Shaping a minibinder against a bacterial hydroxymethyltransferase

One arginine stands out in the target's binding site, offering a positive charge, hydrogen bond donors and a long stem to lean against. Around it lie aromatic residues and lysine-bearing loops. The target is a bacterial 3-methyl-2-oxobutanoate hydroxymethyltransferase, and the binder has 81 residues.

Target sequence: MKLLVIIFASTIFTSTFAQNQFSEADAHKVVNIFFEGFHKGDTLLMKSVMANAIIMQTAYTDKKGRPKLNSDDPNGFLSAIANRQADQKWDERLLDYKVEIDGNLAHVWTPYEFWFNENFSHCGANSFTLAKFDDGWKIIHLIDSRRKEGCK

Starting binder: MKVLLDVLVKVEDDDVDVDVKTDVPGLNSYNADAEIDDEGNVKATVELAYFNSPEIPVEFEGKLDKIADGTYRGFVEVEIN

Predicted complex (target, then binder):
């Protein structure tokens, strides 16, 4: 009699708790949707996971060994994706995912290689900051590094 | 395509610092380097790229205006792709 009520309550409680958490797999999906759009030239798909006020940057070391930071224009980037020549293959290959999640904030670290028309171009890492919005999780900051040395 | 480069060269002692901006939104410069004389005649190289895209190497020559001691600026049009 009393034992049946306790077992039933425990089962219900654990099920409902698990269904509402943003997981590492969900963070992977946000990044994978972005790169699916990138690879296909589908800028509507890319925008679906980009915040309107997204910040995009590239950190690199110049030929003289000096640290540099470029701030990229998101609309210029999207235009380049949409208008690239049909015979160009832009291939971002993600080598790993490292995810940290805290409430409505997530971070995804992705070492990468970039290949252009089946030739190696450069490597680095992407740093994605994700935040929750009313209509889903979005990338709010994307900064990558890029280099031609020390690549595998 | 034709791209307008806004070229800034600063010379201090033997160090030459080159900054290049393009008139194409999202097309940024990387790894710019230059030789410049006292009259502002420049020979330079720059790599242009969009975010996470292939680098386009560009070589150019031009004449920049001396706007301060050791500082030169001007516009150079290049053809890429």

All structures and binding outcomes here are computed, not measured. Each round makes replacements in the binder and is compared with the incumbent, the best design so far.

Can Y50→R work where the binder's loop tyrosine rests against the target's helical G76 and A80? The variant underperforms in silico, and no reliable bound arrangement emerges. These small, uncharged residues probably suit a flat ring better than a flexible, charged chain.

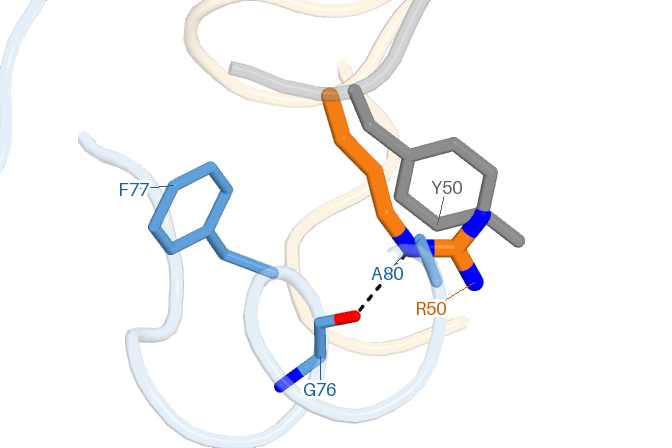
Y50→R beside target G76, F77 and A80, with the old side chain gray, the new one orange and target residues blue. Here and below, any dashes link polar atoms that lie close in one sampled model; the description keeps to bonds found in a majority of the models.

What happens with S53→D and E55→D in the same loop? Binder S53 touches target W90 and hydrogen bonds through its backbone to R146, the site's arginine, while E55 forms salt bridges with target R146 and K148. Predicted binding is reduced, and the model cannot place the binder with certainty. A charge beside tryptophan may be costly, or the shorter acid may reach poorly.

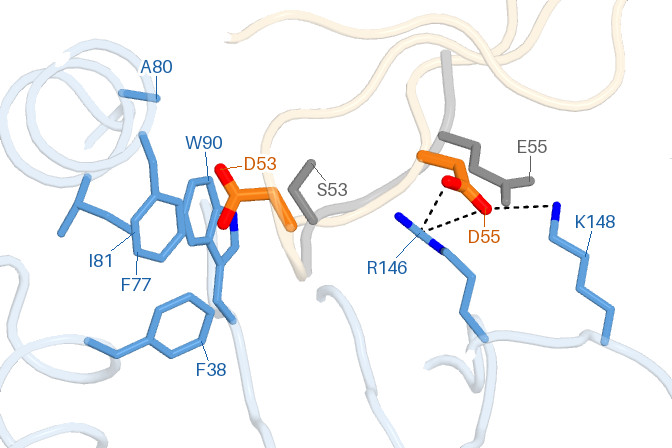
S53→D and E55→D near target W90, R146 and K148.

How does the binder take D17→N with F51→N? Its strand residue D17 pairs with target R66, and its loop residue F51 nestles among target M56, Q57, D72, F77, L142 and D144. Predicted affinity falls sharply, leaving no trustworthy model of the complex. Either the lost charge or the lost ring could be responsible.

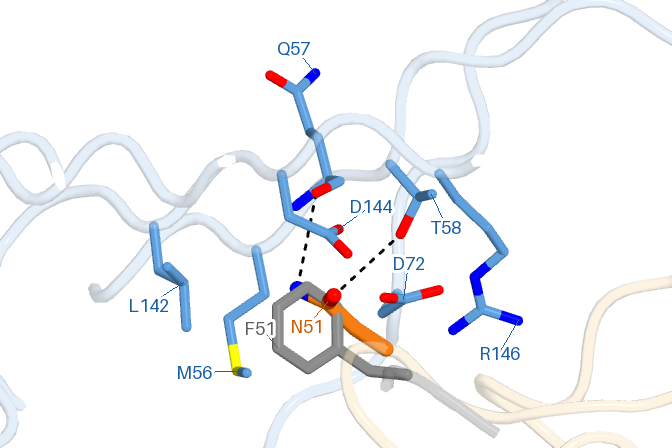
F51→N near target M56, D72, L142 and R146.

What does F51→N do alone, in that pocket around target M56, F77 and L142? It comes out far behind in the prediction, again without a dependable bound structure. This replacement is therefore enough to cause a large loss, probably because a small polar amide cannot cover the pocket's nonpolar surfaces.

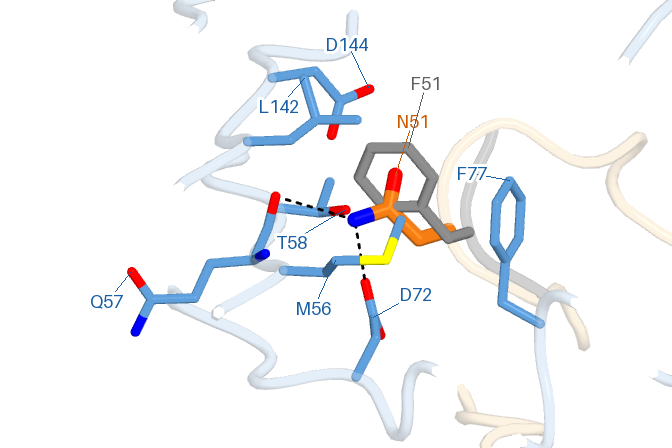
F51→N among target M56, F77 and L142.

And how does F51→M fare in the same pocket? Predicted binding is essentially unchanged. Methionine reaches the same target residues as phenylalanine, while binder Y50 gains a backbone hydrogen bond to target R146 and binder N52 meets target F38. The pocket seems to need nonpolar bulk, though not necessarily a ring.

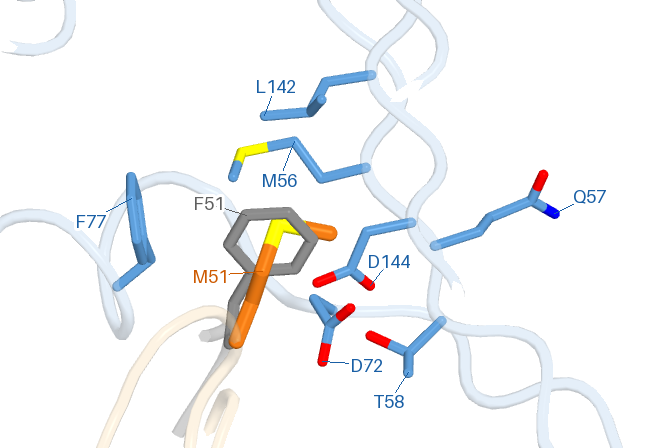
F51→M among target M56, Q57, F77 and L142.

What follows from N31→D and P54→A, both in loops? Binder N31 touches target K63 and hydrogen bonds to its backbone, and P54 lies against target W90, F114 and F116. The pair finishes about level in the prediction. Aspartate keeps the K63 contacts, alanine retains only F116, and binder D33 loses its salt bridge to target K64. These losses may be cheap, or offset by placing an acid near lysine.

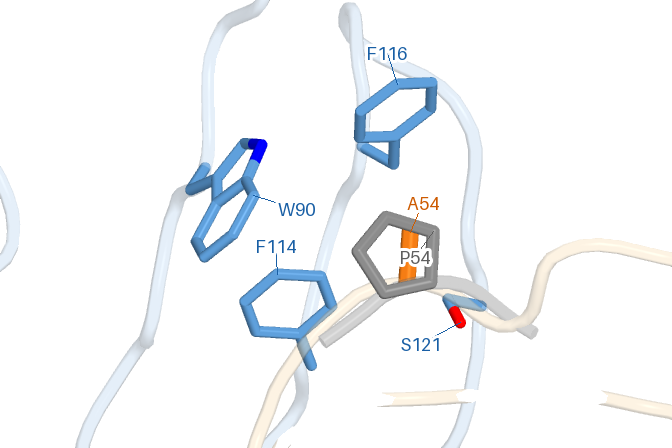
P54→A near target W90, F114 and F116.

Is N52→M a good exchange for a binder loop residue that hydrogen bonds to target E92? It outperforms the incumbent in silico and is carried forward. Methionine gives up the hydrogen bond but still touches E92, and it nestles against target F34, F35, F38 and F77. Its flexible, nonpolar chain probably fills an aromatic cavity that asparagine left largely empty.

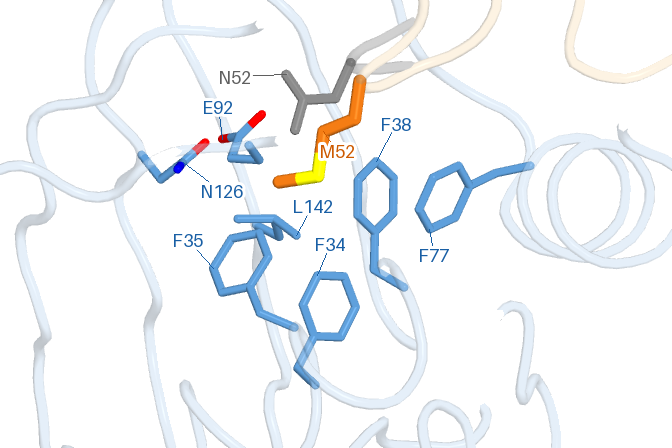
N52→M among target F34, F35, F38, F77 and E92.

What does M52→H make of that phenylalanine-lined cavity? Predicted affinity drops steeply. Histidine hydrogen bonds to target E92 and N126 and touches F38, Y112 and D144, but it leaves F34, F35 and F77. Binder S53 also loses its backbone bond to target R146. The new polar bonds apparently cannot repay the lost hydrophobic burial.

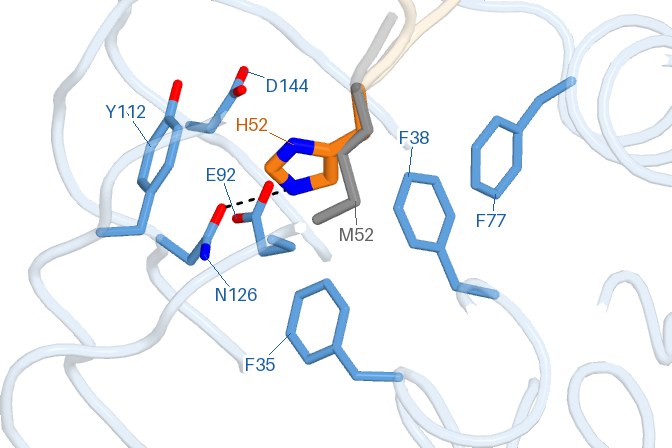
M52→H near target F38, E92, Y112, N126 and D144.

Where do E55→D and N81→R lead? Binder E55 pairs with target R146 and K148, while N81, at the chain's end, has no lasting target contact. Predicted binding is improved, and both replacements join the incumbent. D55 keeps both salt bridges, R81 grazes target Q85 and Q88, and binder S29 loses a backbone bond to target Y60. These contacts do not clearly explain the gain or assign the credit. They do suggest that S53→D was the likelier problem in the earlier round containing E55→D.

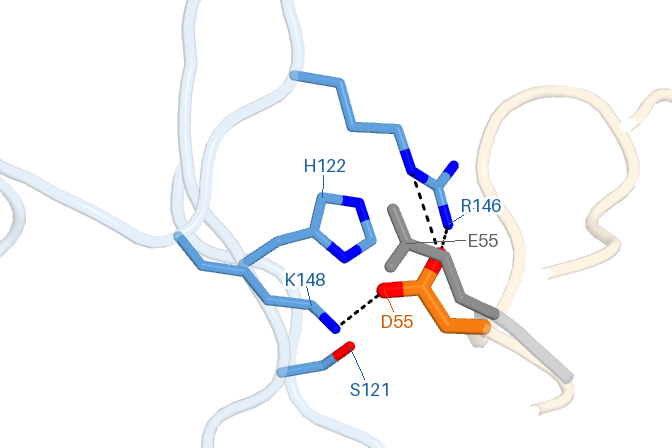
E55→D beside target R146 and K148.

What comes of A49→F, at a binder strand position that only brushes target R146? The design underperforms by a wide margin in silico. The ring does settle against R146, and binder N28 gains a hydrogen bond to target N70. However, binder S29 and Y30 lose their bonds to N70, and Y30 leaves target T58. The added bulk probably pushes this neighboring strand out of place.

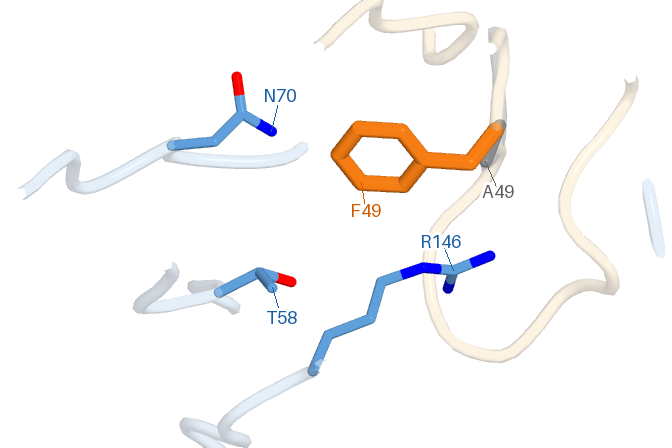
A49→F near target T58, N70 and R146.

How do D15→S and D17→E affect a binder strand whose aspartates pair with target K64 and R66, respectively? Predicted affinity holds about steady. S15 has no persistent contact, and E17 only skims K64 and R66. These salt bridges seem to contribute little, perhaps because water competes for the charges.

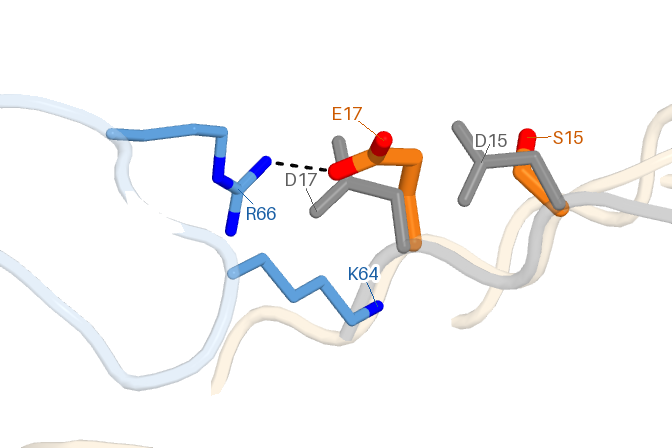
D15→S and D17→E near target K64 and R66.

What about N31→D together with M52→H, replacing the binder's contact with target K63 and its methionine among the target's phenylalanines? Predicted binding is greatly reduced. D31 preserves the K63 contacts. H52 hydrogen bonds to target E92, N126 and D144 but loses F34, and binder Y30 loses its bond to target N70. Since M52→H alone did similar harm, histidine is the likely cause.

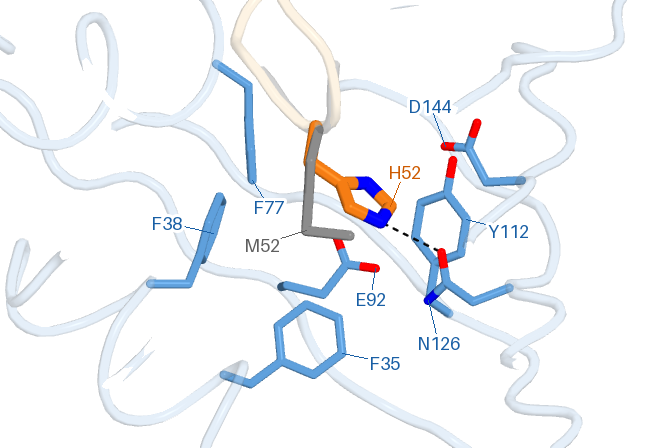
M52→H near target F35, F38, E92, N126 and D144.

What is the effect of Y30→F with F51→M? Binder Y30 lies against target T58, Y60, N70 and R146 and hydrogen bonds to N70, while F51 occupies the pocket by target M56 and L142. The prediction is about even. F30 loses N70 but keeps its other partners, and M51 preserves the pocket contacts. Backbone bonds appear from binder positions 29 and 30 to target Y60, and from binder Y50 to target R146. The tyrosine's hydroxyl looks dispensable in this combination.

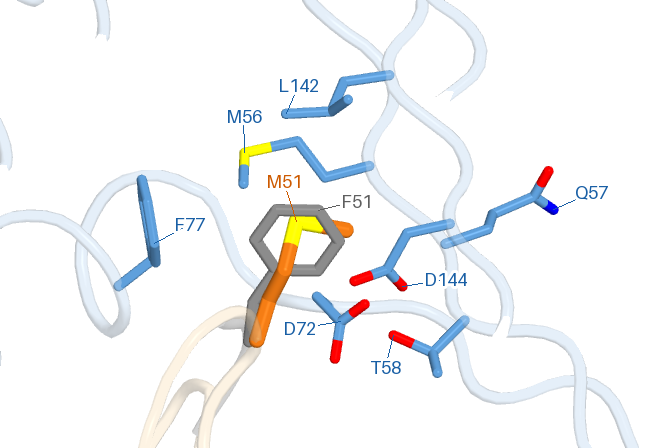
F51→M among target M56, D72, F77 and L142.

Do D17→N and P25→L shift the balance? Binder D17 pairs with target R66, and the loop residue P25 lightly touches target D73 and G76. Predicted binding stays much the same. N17 hydrogen bonds to R66, and L25 rests against target D73, N75 and G76. Binder D33 and E47 gain salt bridges to target K64 and K63, respectively, while binder N28 and Y30 lose contacts with target N70. The gains and losses may simply cancel.

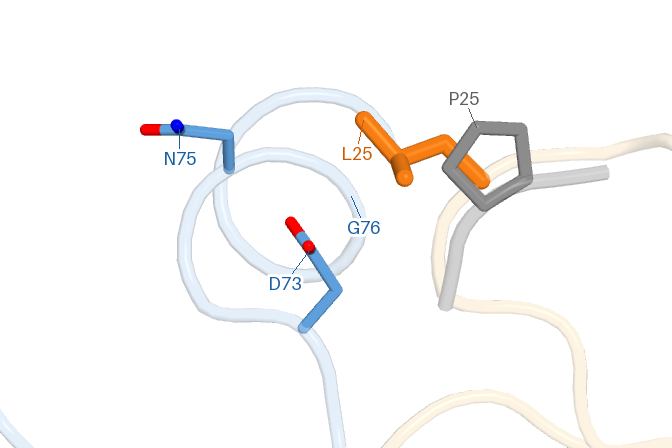
P25→L beside target D73, N75 and G76.

How do S29→A and F51→I play out? Binder S29 hydrogen bonds through its backbone to target N70, and F51 spans its pocket from target M56 and Q57 to L142 and D144. The pair comes out ahead in the prediction and becomes the incumbent. A29 only brushes target Y60 and N70. I51 keeps target M56, D72, F77 and L142 while leaving Q57 and D144. The backbones of binder Y50 and I51 now bond to target R146, Y50 meets target F77, and binder D17 gains a salt bridge to target K64, although binder N31 loses its bond to the K63 backbone. A compact, branched side chain may seat the loop better, but neither replacement is tested alone.

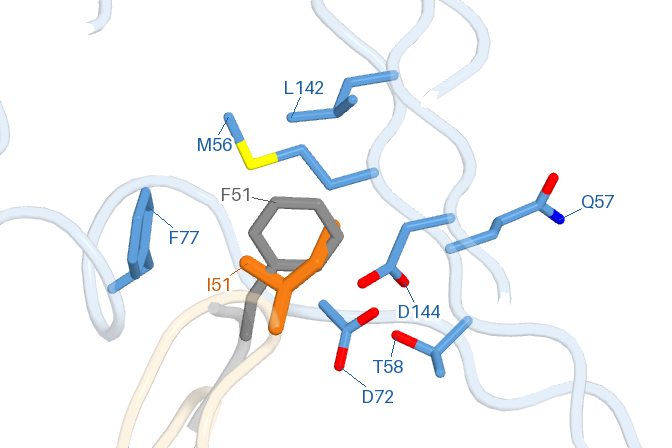
F51→I among target M56, D72, F77 and L142.

What results from M52→N with P54→H? Binder M52 contacts target F34, F35, F38, F77, E92 and L142, and P54 sits against target W90, F114 and F116. Predicted affinity falls a long way. N52 keeps only F38 and E92, H54 retains the proline's partners, and binder I51 loses its backbone bond to target R146. Emptying the aromatic cavity would fit the earlier rounds, though histidine may share the blame.

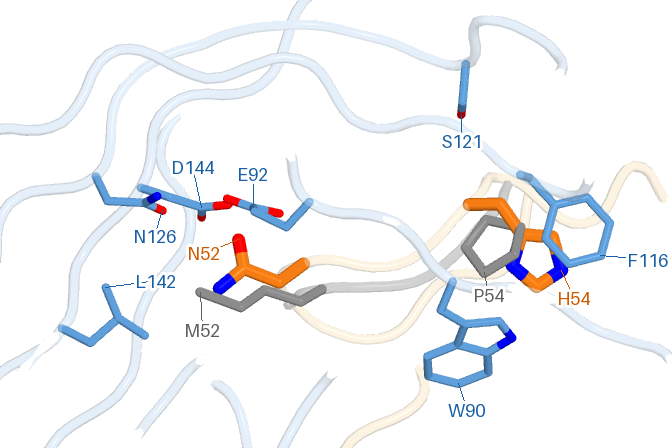
M52→N and P54→H near target W90, E92, F116 and L142.

The best design overall carries S29→A, F51→I, N52→M, E55→D and N81→R. It far outperforms the starting binder in silico, and its interface is modelled with confidence. In that model, binder R81 also touches target Q85 and forms a salt bridge with D87.

Final binder: MKVLLDVLVKVEDDDVDVDVKTDVPGLNAYNADAEIDDEGNVKATVELAYIMSPDIPVEFEGKLDKIADGTYRGFVEVEIR

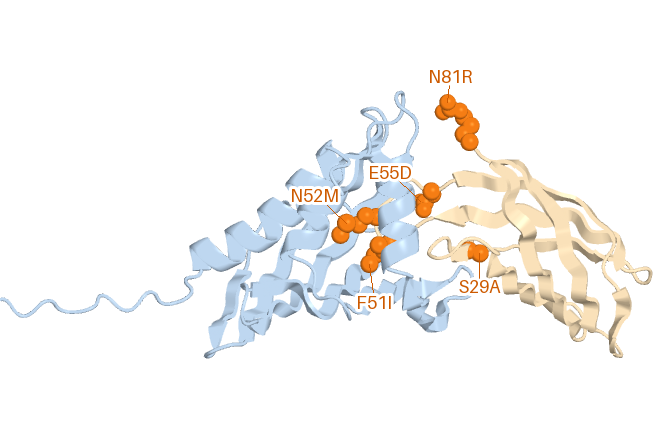
The whole final complex, with the target pale blue, the binder pale orange and side chains that differ from the start shown as orange spheres.

The predictions favor an interface carried by the binder loop from position 50 to 55. They favor tyrosine over arginine at 50, against target G76 and A80, and nonpolar bulk at 51, by target M56, F77 and L142. Isoleucine fills that role in the best design, with phenylalanine and methionine also serving. The clearest gain comes from methionine at 52, among the target's phenylalanines. The best design also keeps serine at 53 and proline at 54 beside target W90, and an acid at 55 for target R146 and K148. The loop's backbone hydrogen bonds to R146, and a ring at binder position 30 lies against target T58, Y60 and R146.

The predictions disfavor polar side chains at binder positions 51 and 52, even where they add hydrogen bonds, as well as a bulky ring at 49 and probably an acid at 53. The binder's acids at 15 and 17 appear more forgiving. In these models, the target chiefly rewards filling its nonpolar pockets without crowding the binder around R146.